The target is 4-hydroxybenzoyl-CoA thioesterase/acyl-CoA thioester hydrolase.

Target sequence: MKEAQKGEFSLSVRVYIEDTDAGGIVYYVNYLKFMERARTEMMRSLGFDKAAVGGDGQLMVVHSAAVNYRKPARLDDELRVSAKVIQCRRSYLVFRQEVRRAGSEELLCEGEIKVACVDGQTMKPKAMPKAITEALNTEE

Starting minibinder sequence: GPRLLKKTDEFRVLAEIDPNGILMAMRFPNGSNTQTEMVAKNVPLSKEKQEELMEVMRKALNERPELSMKEMLEVVEKFLQ

Computed backbone of the complex, before any changes:
């Protein structure tokens, strides 16, 4: 059987006033929050909710992120936040993520986010569940 | 709060480590509240080591003011080894 090929996942996000600073533009840390939601919903769409991922005492944590900001998102913008796995290793994933203005698809922000699987108690690296790595195997 | 690591005629670089041990480093064009680059990394360090890391980052920017924030991650990763 041909496995379903996972293309780029996207989440729609509306910018609310709580997401912006005094200048009416999205506060820089909130782009990371939008990207996190997109990654969470991508995993949910593959059948892995938070309970399933954490069922063996493991956590998925951001190890590092590098983000380029090109243009600001503003109050009441509708954004398309994408997530694509570009590396899948035994104990970590690397995502490429983009934030675009809906409709125009204007690129506002892009980044690479490394997410590590760790033991929830020791915070040391731990192998991801094999089901996750198998589900992501078609991204290369 | 965020601390100034470097200011040039064109941009400034700010960084902070929050109580959870997450380093954020950001570049802003002067006169703008919109950052152009940002990096974040978990740096589970003592307060003394956090200050050492801040000085290492400041030194790196003094030697190479155009250092990208992605290259800054490499500096941080070397420090953490």
């Amino acid at each position: 059987m041909k496995e379903a090929q996972k293309g780029e996942f996207s989440l729609s996000v509306r910018v609310y006033i709580e997401d912006t600073d005094a200048g009416g533009i999205v506060y820089y840390v909130n782009y990371l929050k939008f990207m996190e939601r997109a990654r969470t919903e991508m995993m949910r769409s593959l059948g892995f909710d938070k309970a399933a991922v954490g069922g063996d005492g493991q956590l998925m944590v951001v190890h590092s992120a590098a983000v380029n900001y090109r243009k600001p998102a503003r109050l009441d913008d509708e954004l398309r936040v994408s997530a694509k796995v570009i590396q899948c290793r035994r104990s970590y994933l690397v995502f490429r993520q983009e934030v675009r203005r809906a409709g125009s698809e204007e690129l506002l922000c892009e980044g690479e986010i490394k997410v590590a699987c760790v033991d929830g108690q020791t915070m040391k690296p731990k192998a991801m569940p094999k089901a996750i790595t198998e589900a992501l195997n078609t991204e290369e | 709060g965020p601390r100034l690591l470097k200011k040039t005629d064109e941009f400034r670089v700010l960084a902070e480590i929050d109580p959870n041990g997450i380093l954020m480093a950001m570049r802003f064009p002067n006169g703008s509240n919109t950052q152009t680059e940002m990096v974040a990394k978990n740096v589970p360090l003592s307060k003394e080591k956090q200050e050492e890391l801040m000085e290492v980052m400041r030194k790196a920017l003094n030697e190479r003011p155009e250092l990208s924030m992605k290259e800054m991650l490499e500096v941080v990763e070397k420090f953490l080894q």

All structures and binding effects described here are computed, not measured.

## Trial 1: Lys70 and Leu73

Two swaps alter the binder's second helix, Lys70→Val and Leu73→Asn. Lys70 forms a salt bridge with target Glu112, and Leu73 rests against target Ser64. The variant ranks far worse than the starting design, which remains the baseline, the best design so far. No reliable bound arrangement emerges. Losing the charge pair or the nonpolar contact could be responsible.

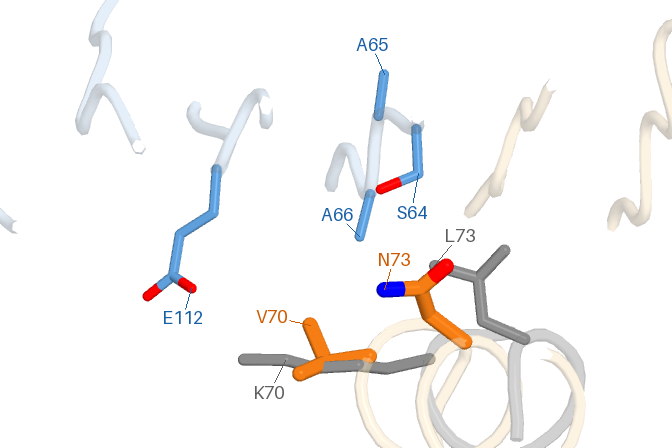
Lys70→Val and Leu73→Asn, with old side chains gray, new ones orange, and target Ser64, Ala66 and Glu112 blue. Each close-up shows one of several predicted models, with close polar atoms joined by dashes; the text goes by what most predictions agree on, which may be fewer bonds.

## Trial 2: Leu73

Leu73→Arg changes only the leucine that meets target Ser64. The predicted effect is strongly negative, and the binder's placement becomes uncertain. A long, charged side chain probably fits poorly where the helix lies against the target's strand.

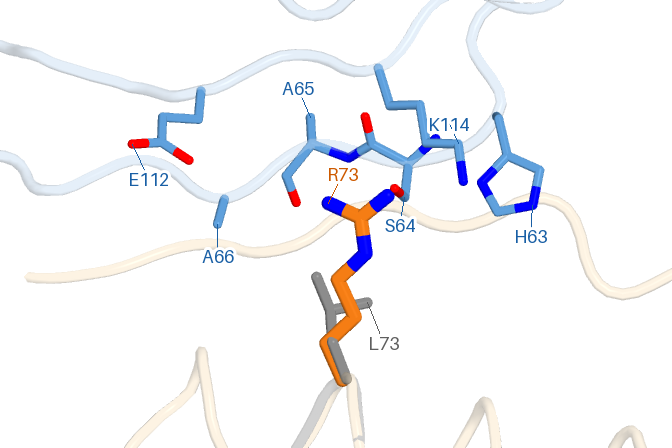
Leu73→Arg, overlaid on the baseline pose, near target Ser64, Glu112 and Lys114.

## Trial 3: Asn42

Asn42→Pro replaces a residue of the binder's fourth strand whose backbone hydrogen-bonds to that of target His63. The variant comes out ahead in the prediction and becomes the baseline. Pro42 only grazes target Val62 and His63, but binder Lys41 now bonds to the His63 backbone, while binder Met38 trades side-chain contact with target Val67 for Tyr28. Proline restricts backbone rotation, which may hold its neighbor in a useful position.

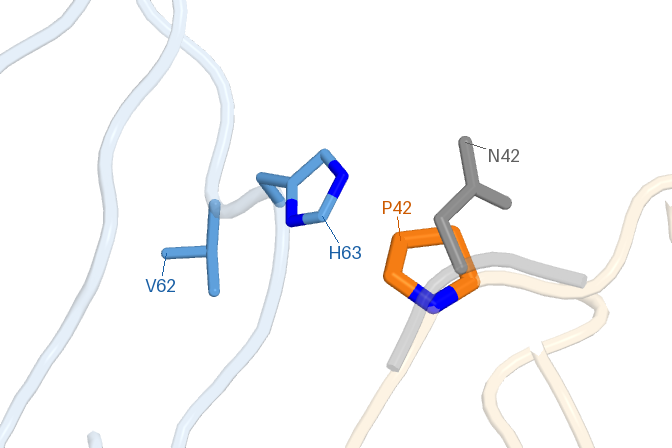
Asn42→Pro beside target Val62 and His63.

## Trial 4: Lys41

Lys41→Ser shortens that neighbor, which hydrogen-bonds to target His63, including its backbone. The design ranks worse, and the model cannot place it with confidence. Serine can form hydrogen bonds too, but probably lacks the reach to replace lysine here.

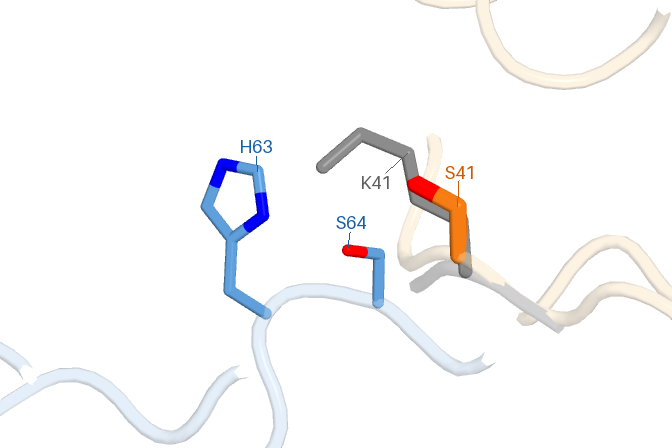
Lys41→Ser with target His63 and Ser64.

## Trial 5: Met26

In the binder's third strand, Met26→Ala trims a side chain that lies against target Tyr28. The modelled interface deteriorates. Ala26 makes no consistent contact, although binder Lys41 picks up one with target Ser64. A lone methyl group likely covers too little of the tyrosine ring.

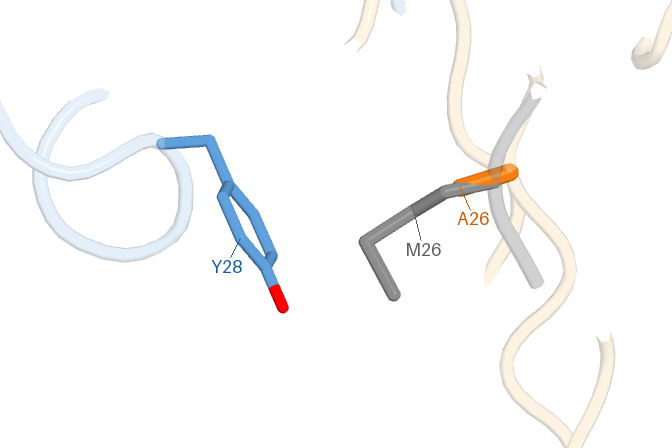
Met26→Ala next to target Tyr28.

## Trial 6: Met24 and Val39

Met24→Arg and Val39→Leu change binder strand residues that touch target Tyr28 and Ala66, respectively. The pair comes out behind in the prediction. Arg24 finds no lasting partner, and Leu39 only brushes target Ala65 and Ala66. Binder Met26 also loses target Tyr28, and binder Met38 loses target Leu32. New contacts with target Val67 and Glu112 apparently do not offset this disturbed hydrophobic patch, though neither swap can be blamed alone.

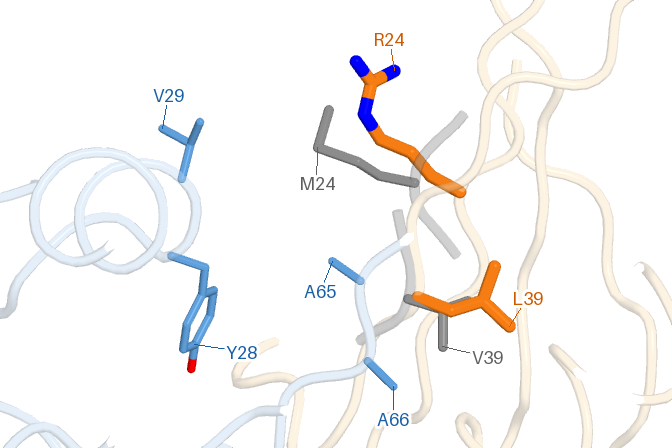
Met24→Arg and Val39→Leu with target Tyr28, Val29, Ala65 and Ala66.

## Trial 7: Met38

Met38→Glu puts a charge in the binder's fourth strand. The methionine nestles among target Tyr28, Leu32 and Tyr69, and its backbone pairs with target Val67. This variant ranks far worse and has no dependable bound pose. The likely cost is stripping water from a carboxylate to bury it in largely nonpolar surroundings.

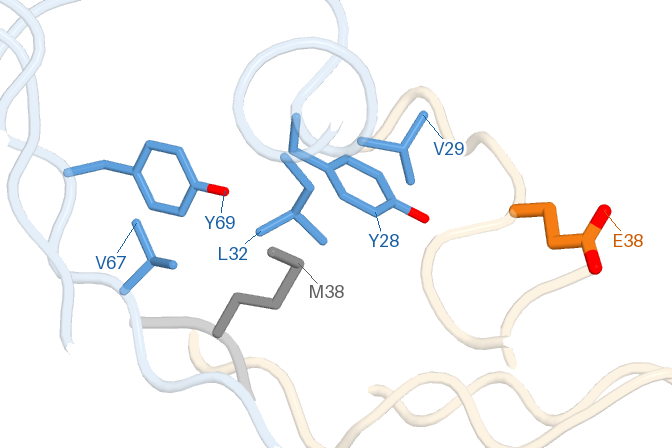
Met38→Glu, overlaid on the baseline pose, among target Tyr28, Leu32, Val67 and Tyr69.

## Trial 8: Pro2

Pro2→Ser alters a loop at the binder's N-terminus, where the proline makes only glancing contact with target Tyr28. The predicted effect is large and negative, leaving the binding geometry unresolved. So faint a contact does not explain the result.

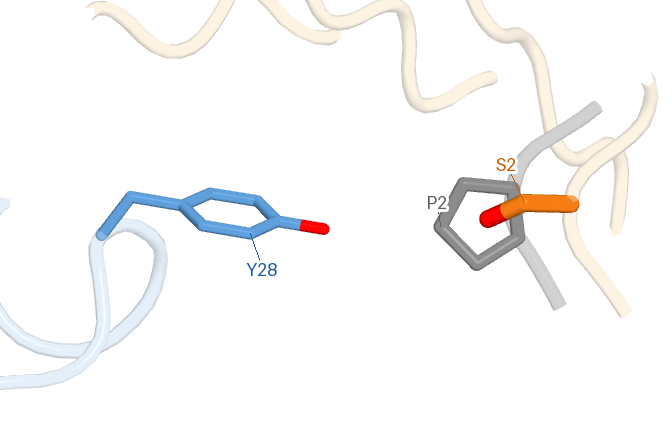
Pro2→Ser, overlaid on the baseline pose, near target Tyr28.

## Trial 9: Ala40 and Lys70

Ala40→Gly comes with Lys70→Glu. Binder Ala40 pairs its backbone with target Ala65, and in this baseline Lys70 leans on target Ala66. The variant falls far behind in the prediction, with no convincing placement. Glycine may loosen the strand, and glutamate may repel target Glu112, but their effects cannot be separated.

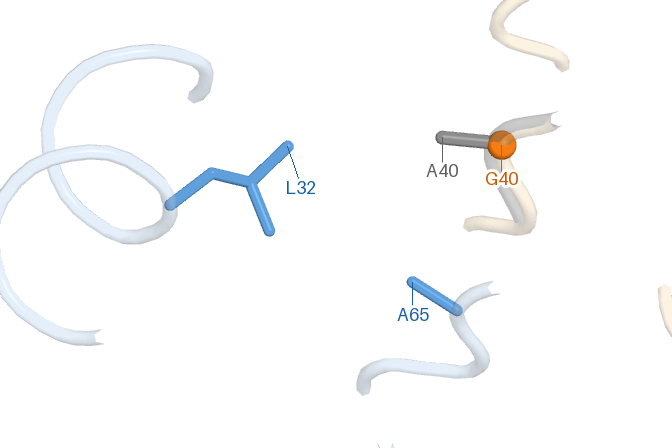
Ala40→Gly with target Leu32 and Ala65.

## Trial 10: Met26

Met26→Glu exchanges the methionine beside target Tyr28 for an acid of similar length. It ranks far worse, and no trustworthy complex emerges. Since alanine cost less here, the charge probably adds a penalty beyond the loss of nonpolar contact.

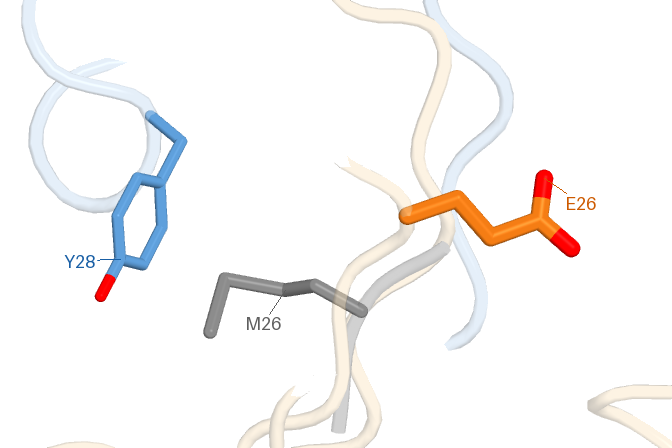
Met26→Glu, overlaid on the baseline pose, beside target Tyr28.

## Trial 11: Met38

Met38→Phe places an aromatic ring where methionine meets target Tyr28, Leu32 and Tyr69. The prediction puts it far behind, without a well-defined pose. Hydrophobicity alone seems insufficient: methionine can bend to fit a space that a rigid ring may not.

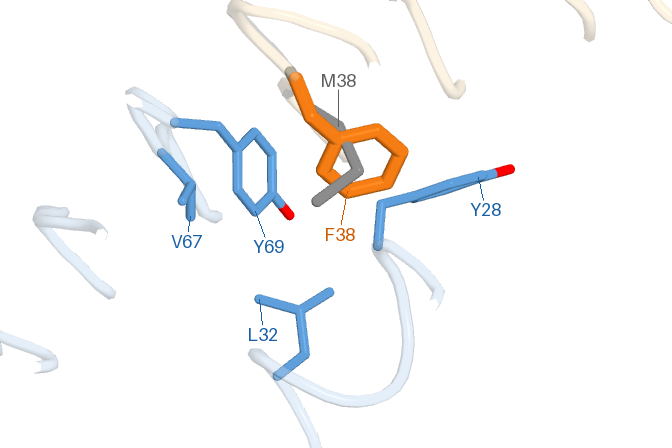
Met38→Phe among target Tyr28, Leu32, Val67 and Tyr69.

## Trial 12: Gln35

Gln35→Pro changes the loop leading into the binder's fourth strand, where glutamine touches target Tyr28 and Tyr69. The modelled interface improves greatly, and this becomes the baseline. Pro35 keeps both contacts, and binder Phe28 now reaches target Tyr28. Proline rings often sit well against aromatic faces, and a stiffer loop may also help align the strand that follows.

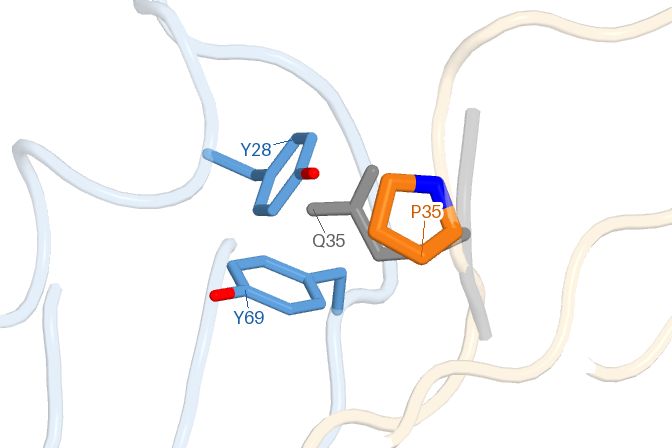
Gln35→Pro with target Tyr28 and Tyr69.

## Trial 13: Ala40

Ala40→Lys adds length and charge to the residue whose backbone pairs with target Ala65. The predicted effect is negative. That hydrogen bond survives, but binder Met24 loses target Val29, and binder Phe28 loses target Tyr28. Making room for lysine may shift the binder's sheet away from the target's helix.

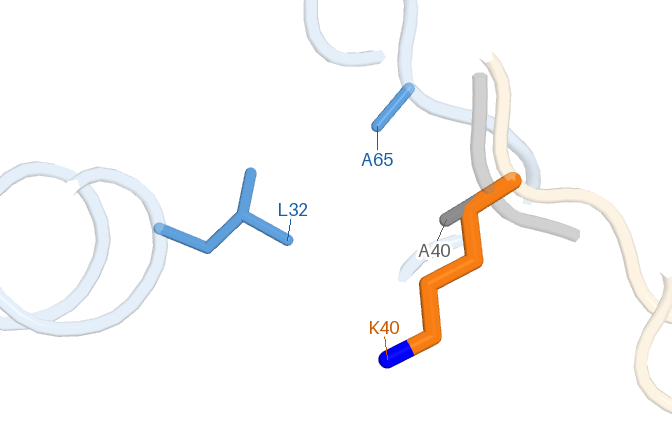
Ala40→Lys near target Leu32 and Ala65.

## Trial 14: Thr36 and Val39

Thr36→Ser and Val39→Lys both lie in the binder's fourth strand, where Thr36 shares a backbone hydrogen bond with target Tyr69 and Val39 contacts target Ala66. Together they rank far worse, and the binder cannot be positioned reliably. Both remove β-branched side chains, which favor strand geometry, so either could weaken the predicted pairing.

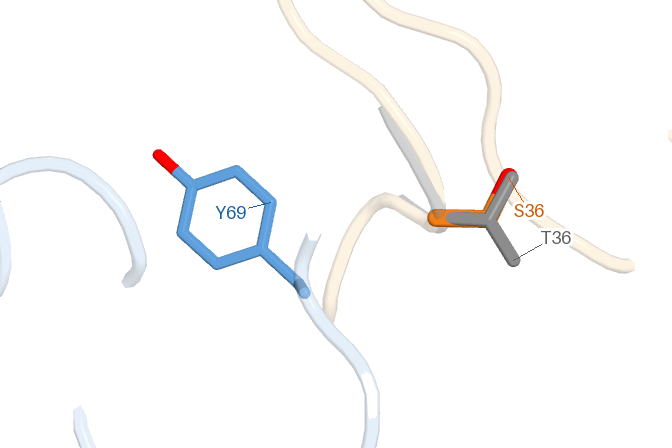
Thr36→Ser beside target Tyr69.

## Trial 15: Met38 and Glu77

Met38→Ser is combined with Glu77→Pro. Binder Met38 now touches target Tyr28, Leu32, Val67 and Tyr69, while Glu77, in the binder's second helix, skims target His63 and Ser64. The modelled interface deteriorates sharply. Ser38 keeps the backbone bond to Val67 and both touches and hydrogen-bonds to Tyr69, but gives up the other side-chain contacts. Pro77 has no regular contact. An underfilled pocket and a proline-distorted helix are both plausible causes.

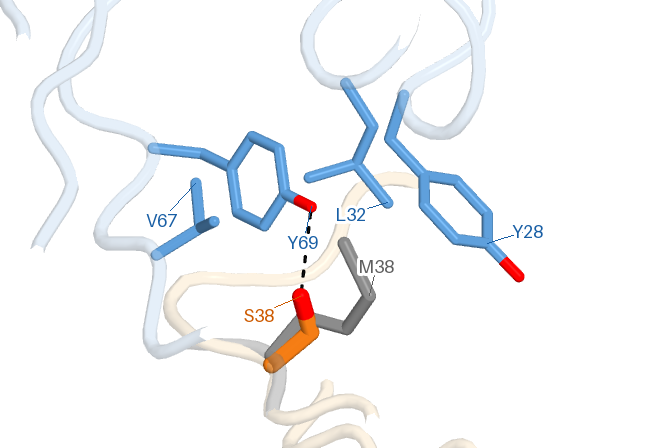
Met38→Ser among target Tyr28, Leu32, Val67 and Tyr69.

## Trial 16: Met26 and Thr36

Met26→Phe and Thr36→Tyr introduce rings at the binder's contact with target Tyr28 and its backbone bond with target Tyr69. The design comes out behind in the prediction. Both interactions persist and binder Lys70 gains target Ala66, but binder Met24 parts from target Val29. The rings find no new partners, so their bulk may simply disturb the fit.

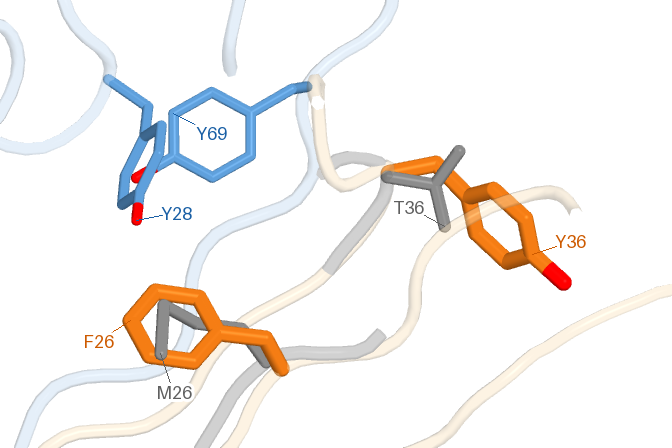
Met26→Phe and Thr36→Tyr with target Tyr28 and Tyr69.

## Trial 17: Met38

Met38→Trp puts the largest side chain in methionine's place among target Tyr28, Leu32, Val67 and Tyr69. The result ranks far worse. Trp38 retains all these contacts and the backbone pairing, even adding a hydrogen bond to Tyr69. However, binder Phe28 loses target Tyr28, and binder Lys41 loses its bond to the backbone of target His63. The ring probably fits only at the expense of the surrounding interface.

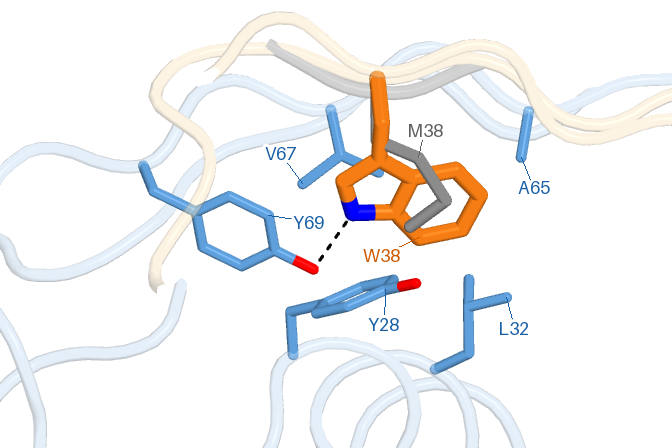
Met38→Trp among target Tyr28, Leu32, Val67 and Tyr69.

## Trial 18: Met26 and Thr34

Met26→Ala returns alongside Thr34→Phe. Binder Met26 lies against target Tyr28, while Thr34, in a binder loop, scarcely reaches target Ile25. The predicted effect is positive, and both swaps enter the baseline. Ala26 touches Tyr28 this time, and Phe34 spreads across target Ile25, Tyr69, Arg70, Lys71 and Pro72. That broad contact is a plausible source of the gain, but Phe34 is never tested alone, and the solo Met26→Ala trial used a different baseline, so the credit stays with the pair.

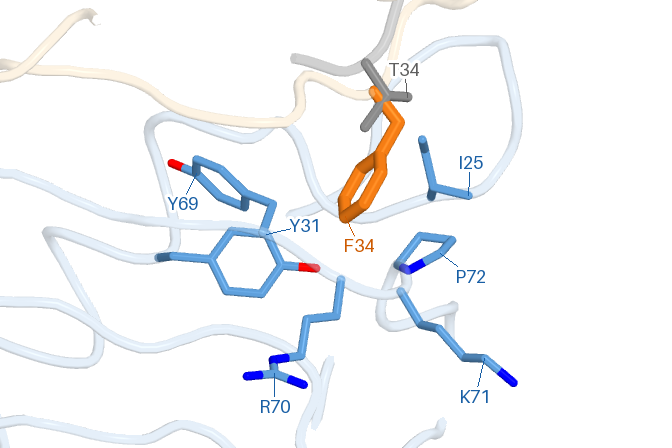
Thr34→Phe with target Ile25, Tyr69, Arg70, Lys71 and Pro72.

## Trial 19: Glu16

Glu16→Asp shortens an acid in the binder's second strand that just grazes target Tyr27. The variant ranks about the same, so the baseline keeps Glu16. Asp16 makes no persistent contact, suggesting that the original one contributes little.

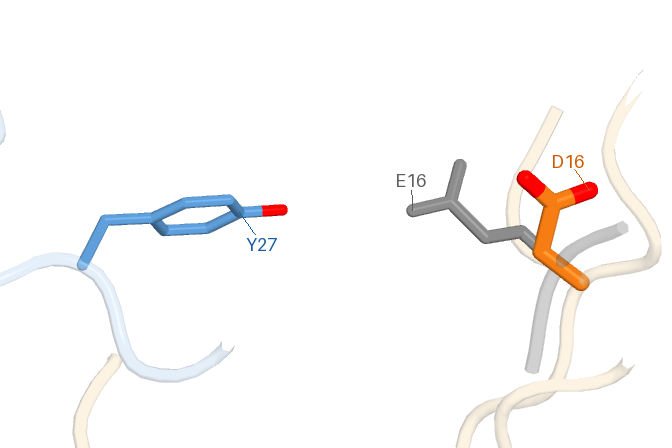
Glu16→Asp near target Tyr27.

## The overall best

The design from trial 18 ranks best, and far better than the start. It carries Met26→Ala, Thr34→Phe, Gln35→Pro and Asn42→Pro, and its interface is predicted with confidence.

Final sequence: GPRLLKKTDEFRVLAEIDPNGILMAARFPNGSNFPTEMVAKPVPLSKEKQEELMEVMRKALNERPELSMKEMLEVVEKFLQ

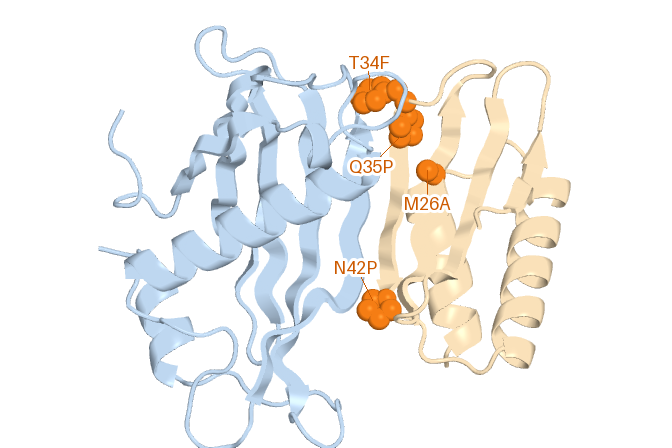
The final complex, with the target pale blue, the binder pale orange, and side chains that differ from the start as orange spheres.

## What this target wants

The predictions favor a binder strand that pairs with the target's own, through backbone bonds from binder Thr36, Met38 and Ala40 to target Tyr69, Val67 and Ala65. Position 38 prefers flexible, nonpolar methionine, and position 40 prefers alanine. The case for β-branched residues at 36 and 39 rests on paired swaps only.

Around target Tyr28, Val29 and Tyr69, the favored binder surface is nonpolar: Met24, Phe28, Pro35, and Phe34 together with Ala26. At the strand's other end, binder Lys41 reaches target His63, with Pro42 beside it. From the binder's helix, Lys70 pairs with target Glu112 and Leu73 covers target Ser64.

In the binder, the predictions argue against acids at 26 or 38, aromatic rings at 38, long basic side chains at 40 or 73, and serine in place of Lys41 or Pro2. They favor added bulk only where it finds new target surface without displacing existing contacts.